# Fitting a nanobody to a helix and a strand of PqqD

The target, pyrroloquinoline quinone biosynthesis protein PqqD from Brachybacterium, poses a mixed chemical problem. Its site combines a helical surface, where hydrophobic side chains lie among acidic ones, with a short strand bearing an arginine and a glutamine. A binder has to cover nonpolar surface while compensating any polar groups it takes away from water.

Target sequence: MTRYRLRPLVSDWDGEDLWVGALPHGPITRIQGVGALVLELLAETPDRAASPAELADRLRQEVEDVPEDAEQIITVFLAELDMGGILETIEEDAA

Starting nanobody (VHH) sequence: QVQLQESGGGLVQPGGSLRLSCAASGFTFSDRFLYWVRQAPEKGLEWVSTIIVAKNETYYKESVKGRFTVSRDNAKNTLYLQMNSLKPEDAAQYYCATGLDGIFGLEFAYRGQGTQVTVSS

Predicted structure:
């Protein structure tokens, strides 16, 4: 299964928005709402890494009104952050 | 300047078909995530479909799988949504979008003005 890890970054909260900059020279990106919570949950893992399924399960414990398609939406969101340099894709560690 | 323009909406009977188009300019399609989202009266935005152009991967909301197909024509810089077996619950304003920066509220850097799909007998 595909897993994503946070790359080195700086971040700052402005209300419910998280402003994230990939280090050393990445652009600053605004992440809104539940997307910011997803990044926070990711940062709380020991390896700063998780799969979309793991994050969807965590979100259902934290947030009401999680869409039935949450895992798919999270998959696409993480893939976009990976392309933007905030995340990196890693191979599954479950040998 | 990124611009998105939807078209192809209209009135259709239940069970009918429509093909929506989204003409894009000001960016290269090939490394983009492109989204279809919709909004019905008194509802928030609802995710419908995504294509990850670089990977040629498509994703669909469960209720539209098998009925809707997203595609693109890179030469025309145009995104399509083929909608078959339309139901009354599919009636909505449909938007194409890119630059997702929030997930369940569906915030995008760029979104078109939308095209209306109406399903009635």
């Amino acid at each position: 299964m595909t897993r994503y890890r946070l790359r080195p970054l700086v971040s700052d909260w402005d209300g419910e928005d998280l402003w994230v900059g990939a280090l050393p020279h990445g652009p600053i990106t605004r992440i809104q709402g539940v997307g910011a919570l997803v990044l926070e949950l990711l940062a709380e893992t020991p390896d700063r890494a998780a799969s979309p399924a793991e994050l969807a399960d965590r979100l259902r414990q934290e947030v009401e009104d999680v869409p039935e398609d949450a895992e798919q939406i999270i998959t696409v969101f993480l893939a976009e952050l990976d392309m933007g340099g905030i995340l990196e894709t890693i191979e599954e560690d479950a040998a | 300047q990124v611009q998105l323009q939807e078209s192809g909406g209209g009135l259709v009977q239940p069970g009918g078909s429509l093909r929506l188009s989204c003409a894009a300019s000001g960016f290269t399609f090939s490394d983009r995530f492109l989204y279809w989202v919709r909004q019905a009266p008194e509802k928030g935005l609802e995710w419908v479909s995504t294509i990850i152009v670089a990977k040629n991967e498509t994703y669909y909301k469960e209720s539209v799988k098998g009925r809707f197909t997203v595609s693109r024509d890179n030469a025309k810089n145009t995104l399509y949504l083929q909608m078959n077996s339309l139901k009354p619950e599919d009636a909505a304003q449909y938007y194409c979008a890119t630059g997702l920066d929030g997930i369940f509220g569906l915030e995008f850097a760029y979104r078109g003005q939308g095209t209306q799909v109406t399903v009635s007998s």

All structures and outcomes here are computed predictions, plausible but untested by experiment. Residues are numbered sequentially along each chain, without an antibody numbering scheme. Each variant is built on and compared with the reference, the best design so far, and its mutations are kept only if it becomes the new reference. Mutated positions always belong to the binder.

At the start, the nanobody's first two binding loops, CDR1 and CDR2, lie with nearby framework residues along the target helix that includes Q72 to M83. The third loop, CDR3, reaches both this helix and the strand.

## The strand and the neighbouring helix

The first variant changes F to L at position 29, D to N at position 101 and E to D at position 107. The combination is predicted to be harmless, without improving on the reference. In CDR3, N101 gives up a salt bridge to target R30 but keeps a backbone hydrogen bond with target Q32, while D107 adds a hydrogen bond to that glutamine. Loss and gain may balance. Position 29 has no steady contact in either form.

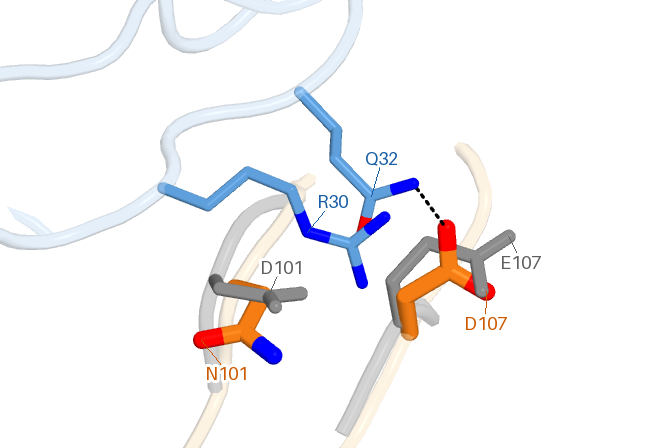
D to N at position 101 and E to D at position 107, with old side chains gray, new ones orange, and target R30 and Q32 blue. Each close-up shows one of several predicted models, with close polar atoms joined by dashes; the text goes by what most predictions agree on, which may be fewer bonds.

Changing F to I at position 33, G to L at position 102 and I to H at position 103 is predicted to weaken binding. In the reference, binder F33 covers target V76, A79, E80 and M83, and binder I103 rests against target V34, G35, I73 and F77. The variant cannot be placed reliably, so its contacts are unknown, but a smaller residue at 33 and a polar one at 103 plausibly suit these surfaces less well.

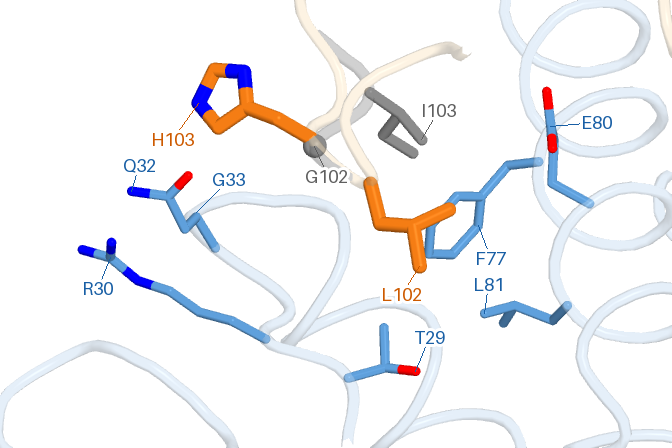
I to H at position 103 and G to L at position 102, shown with target R30, Q32, F77 and E80.

With L to M at position 34, E to K at position 57 and D to N at position 101, predicted binding is about unchanged, and the reference stays. Positions 34 and 57 make no lasting contact. Binder N101 again loses the salt bridge, yet lies against target R30 and keeps its backbone bond to target Q32. A negative charge at 101 therefore appears dispensable.

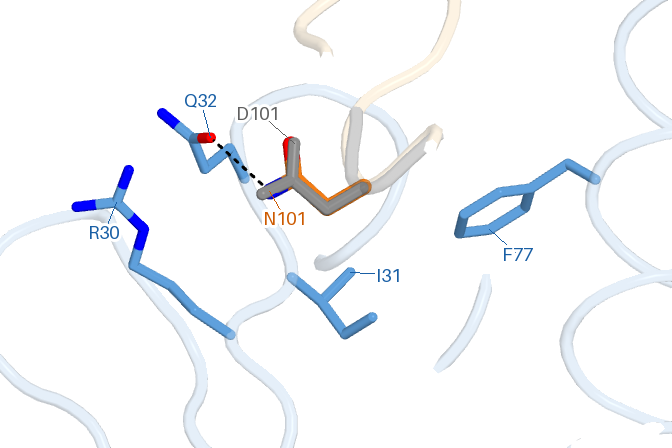
D to N at position 101, shown with target R30, I31, Q32 and F77.

## CDR3 along the strand backbone

The next variant combines D to N at position 101, L to G at position 106 and A to D at position 109. It is predicted to strengthen binding greatly and becomes the reference. In place of the salt bridge, binder N101 now hydrogen-bonds to the backbone of target R30 and Q32 and lies against target I31 and Q32. An amide suits an exposed backbone because it can both donate and accept hydrogen bonds.

Other CDR3 contacts shift too. Binder L100 gains target E80 and L81, and binder I103 trades target V34 for V76. Binder F104 leaves target L59, V66, P67 and A70 to sit among target V34, G35, V38, I73, I74 and F77, while binder E107 pairs with target R30. Since N101 brings no gain in the earlier variants, its new companions probably matter, although G106 only grazes target Q32 and D109 has no steady contact. Glycine may let the loop take a better-fitting shape, but no variant isolates that effect.

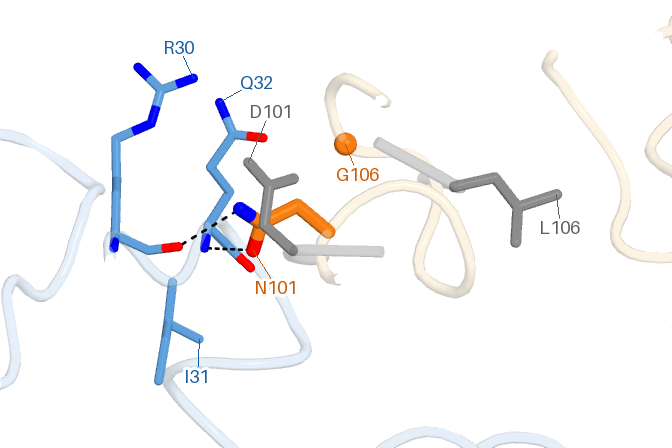
D to N at position 101 and L to G at position 106, shown with target R30, I31 and Q32.

Mutating T to M at position 50, N to Y at position 101 and G to H at position 106 is predicted to be very harmful. All three add bulk: at a contact with target V76, at the strand backbone and at the loop's new glycine. Crowding is a reasonable guess, though there is no dependable structure of the complex to confirm it.

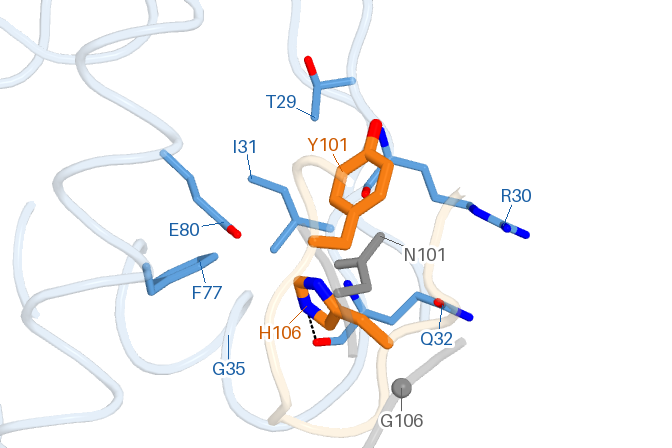
N to Y at position 101 and G to H at position 106, shown with target R30, I31, Q32 and F77.

## The helical face

Another variant carries F to H at position 33, Y to V at position 35 and Y to K at position 59. Predicted binding weakens sharply. In the reference, all three aromatic residues touch target V76, and binder Y35 also hydrogen-bonds to target E80. The variant's placement is uncertain, but valine cannot make that side-chain bond, and histidine and lysine probably cover the nonpolar helix surface less well.

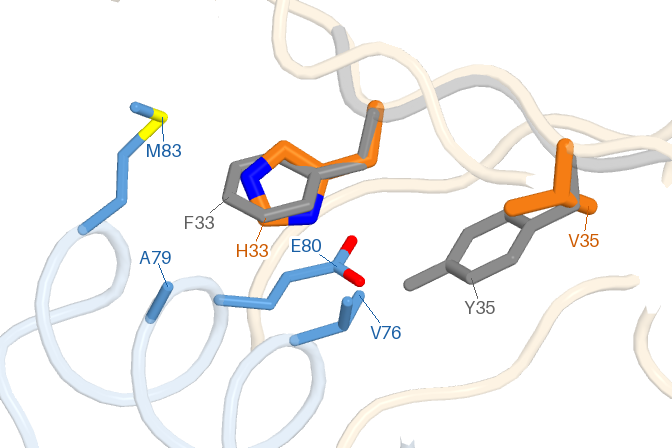
F to H at position 33 and Y to V at position 35, overlaid on the reference pose with target V76, A79, E80 and M83.

The mutations F to I at position 33, Y to Q at position 35 and F to Y at position 104 are together predicted to be harmful. Binder I33 no longer reaches target V76 or A79, Q35 only brushes target E80, and binder I103 loses its helix contacts. Binder Y104 gains hydrogen bonds to the target backbone but loses target G35, V38 and I74. Those bonds, and a new salt bridge between binder K55 and target D82, apparently fail to repay the lost packing.

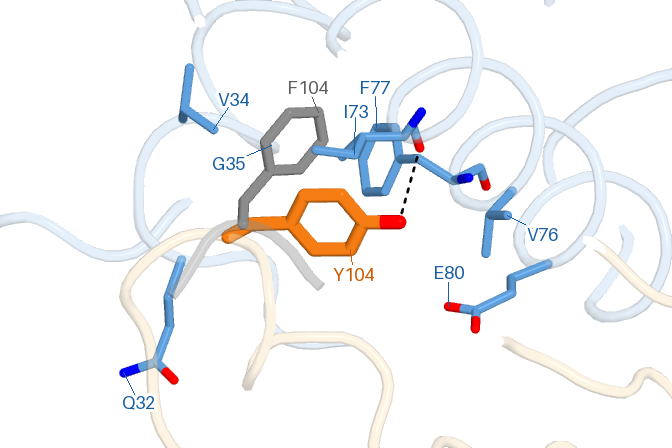
F to Y at position 104, shown with target V34, G35, I73 and F77.

## CDR3 and CDR1 across strand and helix

Introducing E to I at position 57, N to D at position 101 and E to P at position 107 is predicted to weaken binding greatly. Binder D101 bonds to the backbone of target Q32 but no longer to that of R30. Proline at 107, which has neither a charge nor a backbone NH, loses the salt bridge to target R30 and the backbone hydrogen bond to target Q32. Binder W47 also parts from target D69. With position 57 still out of contact, the thinner bonding to the strand is the likelier cause.

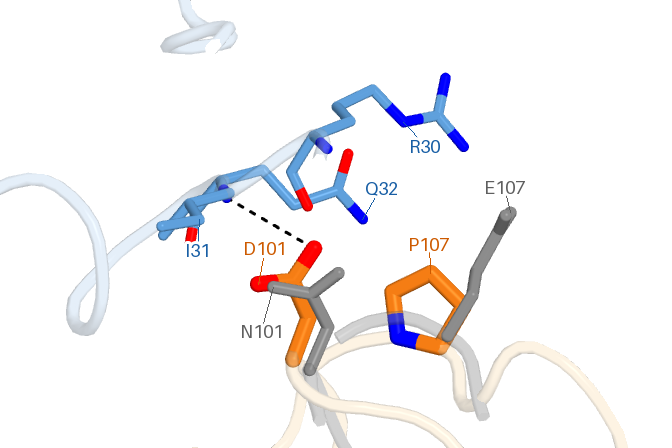
N to D at position 101 and E to P at position 107, shown with target R30, I31 and Q32.

For F to W at position 33, G to N at position 99 and I to M at position 103, the prediction is a large loss of binding. No reliable arrangement of the two proteins emerges. Binder F33 and G99 both lie near target E80 in the reference, so enlarging them may crowd the helix, and methionine may not reproduce isoleucine's fit against target I73, V76 and F77.

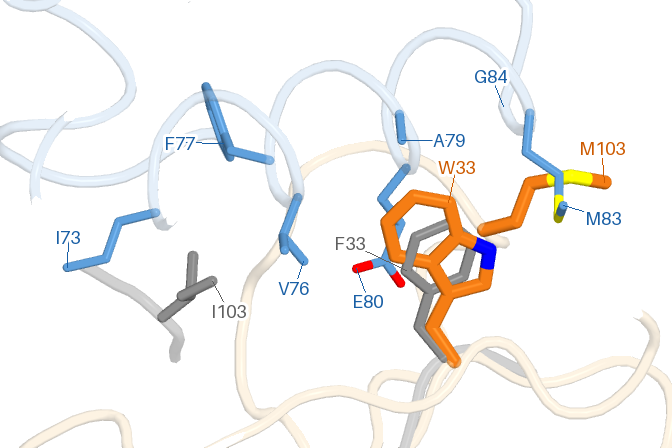
F to W at position 33 and I to M at position 103, overlaid on the reference pose with target I73, V76, F77, E80 and M83.

A variant with D to Y at position 31, L to M at position 100 and I to Y at position 103 is predicted to bind far more weakly. Binder M100 keeps target E80 but loses F77 and L81, and binder Y103 keeps target I73 but loses V76 and F77. Position 31 gives up only a faint touch on target M83. The branched shapes of leucine and isoleucine seem to matter beyond their hydrophobicity.

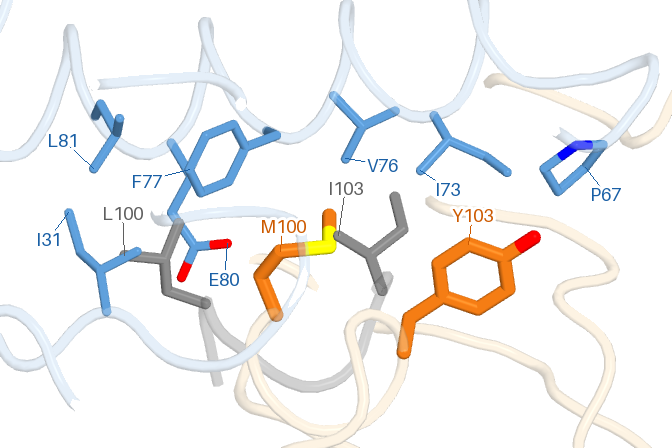
L to M at position 100 and I to Y at position 103, shown with target I73, V76, F77, E80 and L81.

Exchanging F to Y at position 33, Y to F at position 59 and N to S at position 101 is predicted to be very harmful. The modelled complex is too uncertain to explain why. Serine may be too short to bridge the backbone of target R30 and Q32, or the hydroxyl added at 33 or removed at 59 may disturb the fit on the helix.

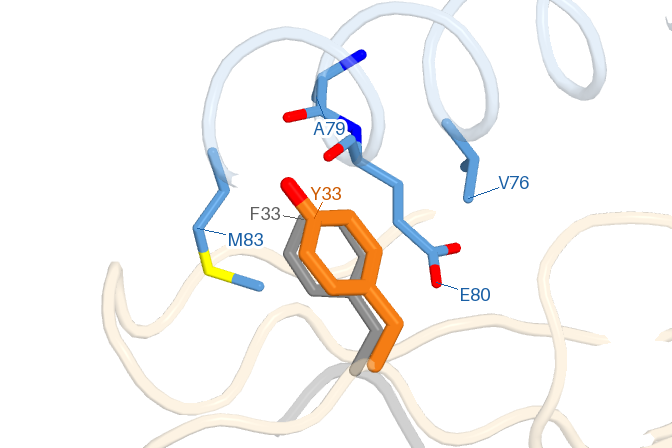
F to Y at position 33, shown with target V76, A79, E80 and M83.

## Around target Q32 and V34

Next come L to M at position 34, E to K at position 57 and E to D at position 107. They are predicted to be helpful, and this variant becomes the reference. The shorter D107 drops the salt bridge to target R30 but keeps its backbone hydrogen bond to target Q32, adding a second bond and close packing there. Binder M34 and K57 have no steady contact, and binder F33 slips off target V76. The closer fit to Q32 may explain the gain, and lysine may suit this acidic target from a distance. All three mutations appear in earlier neutral variants, so their value seems to depend on context.

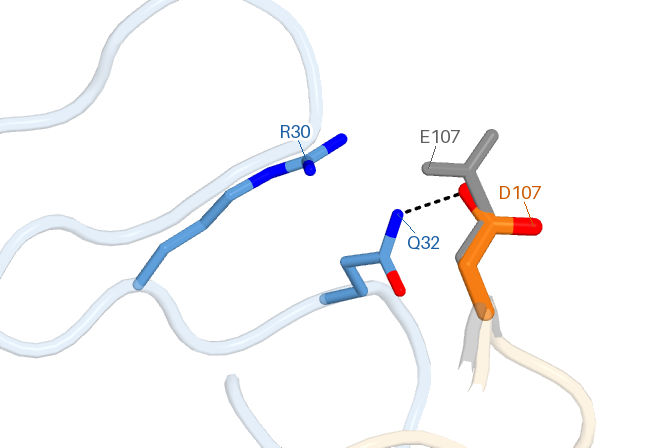
E to D at position 107, shown with target R30 and Q32.

Changing F to V at position 33, G to M at position 99 and F to N at position 104 is predicted to weaken binding severely. The variant has no trustworthy placement. It lacks both the ring over target A79, E80 and M83 and the ring lodged between the helices bearing target V34 and F77, so lost hydrophobic packing is a likely cause. Bulk at 99 may add to it.

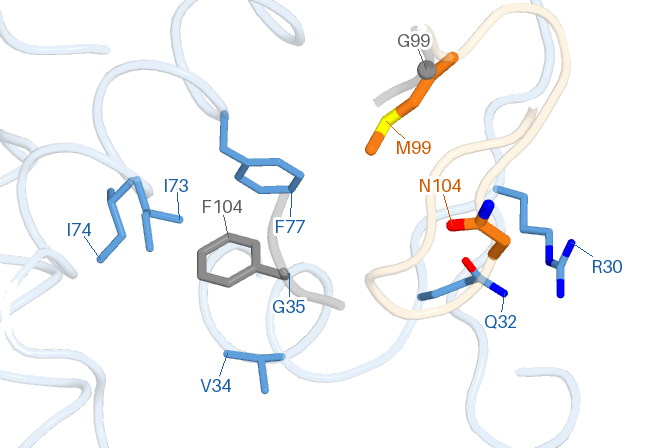
F to N at position 104 and G to M at position 99, overlaid on the reference pose with target V34, G35, I73, I74 and F77.

The set of N to D at position 56, K to S at position 57 and D to N at position 107 is predicted to be harmful. Binder N107 retains only the backbone hydrogen bond to target Q32, suggesting that a carboxylate is the better partner for this glutamine. Positions 56 and 57 remain out of contact, although their more negative charge could contribute.

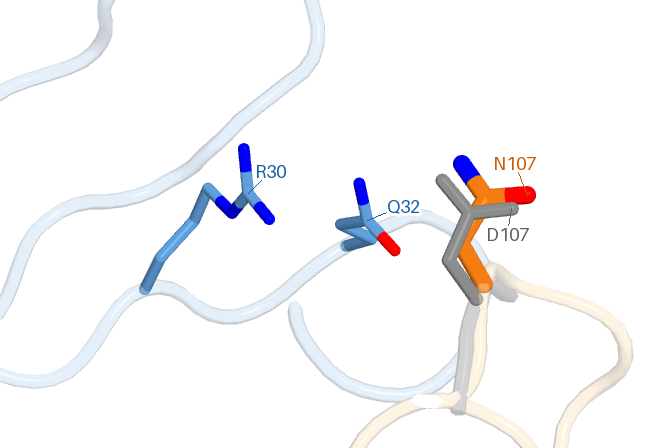
D to N at position 107, shown with target R30 and Q32.

With N to D at position 101, G to L at position 106 and D to E at position 107, three starting residues return. Predicted binding falls steeply. Binder D101 regains its salt bridge to target R30 but loses its bonds to the strand backbone, and E107 hardly reaches target Q32. Binder L100 loses target E80 and L81, binder I103 trades target I73 for V34, and binder F104 again meets target P67 and A70. This drift toward the starting contacts suggests that the three positions help seat the whole loop.

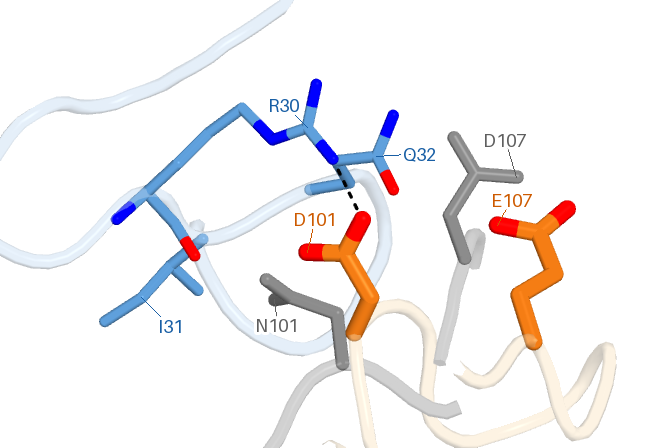
N to D at position 101 and D to E at position 107, shown with target R30, I31 and Q32.

Mutating N to G at position 56, N to Q at position 101 and G to I at position 106 is predicted to weaken binding greatly. The longer Q101 bonds to the backbone of target R30 but not Q32, and I106 merely skims target G33 and V34. Binder D107 loses both hydrogen bonds to target Q32, and binder F104 loses target V38. Since position 56 makes no steady contact, the larger CDR3 side chains probably displace the loop.

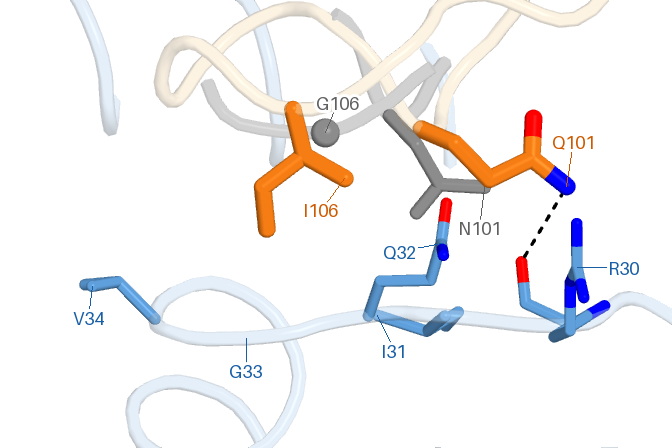
N to Q at position 101 and G to I at position 106, shown with target R30, I31, Q32, G33 and V34.

## The whole interface

The best design carries L to M at position 34, E to K at position 57, D to N at position 101, L to G at position 106, E to D at position 107 and A to D at position 109. It is predicted to bind far better than the start, with a confidently modelled interface.

Final sequence: QVQLQESGGGLVQPGGSLRLSCAASGFTFSDRFMYWVRQAPEKGLEWVSTIIVAKNKTYYKESVKGRFTVSRDNAKNTLYLQMNSLKPEDAAQYYCATGLNGIFGGDFDYRGQGTQVTVSS

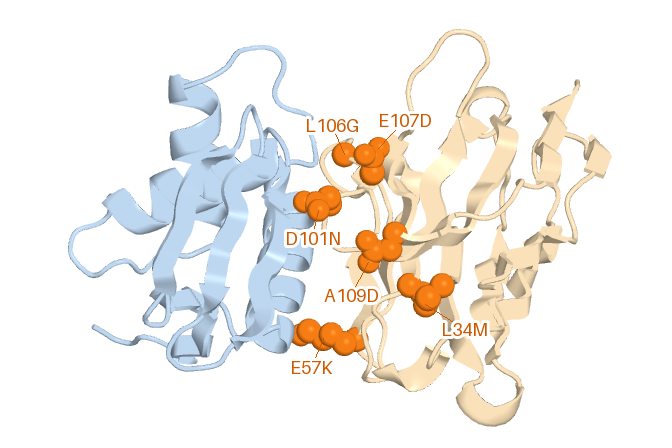
The final complex, with the target pale blue, the binder pale orange and the side chains that differ from the start as orange spheres.

On the target's helices, the predictions favor closely fitted hydrophobic side chains: phenylalanine at binder positions 33 and 104, leucine at 100 and isoleucine at 103. Binder Y35, T50 and Y59 cover target V76, with Y35 also bonding to target E80. Binder W47 on target Q72 and I73, and binder K61 paired with target D69, complete that face, though neither is varied here.

At the strand, the predictions favor short hydrogen-bonding side chains, asparagine at binder position 101 and aspartate at 107, together with glycine at 106. A salt bridge to target R30 appears unnecessary. They disfavor bulk at 99 or 106, other residues at 101 once the loop is seated, and trading helix packing for polar contacts. Because every variant changes three positions, these preferences are firmer for the combinations than for any single residue.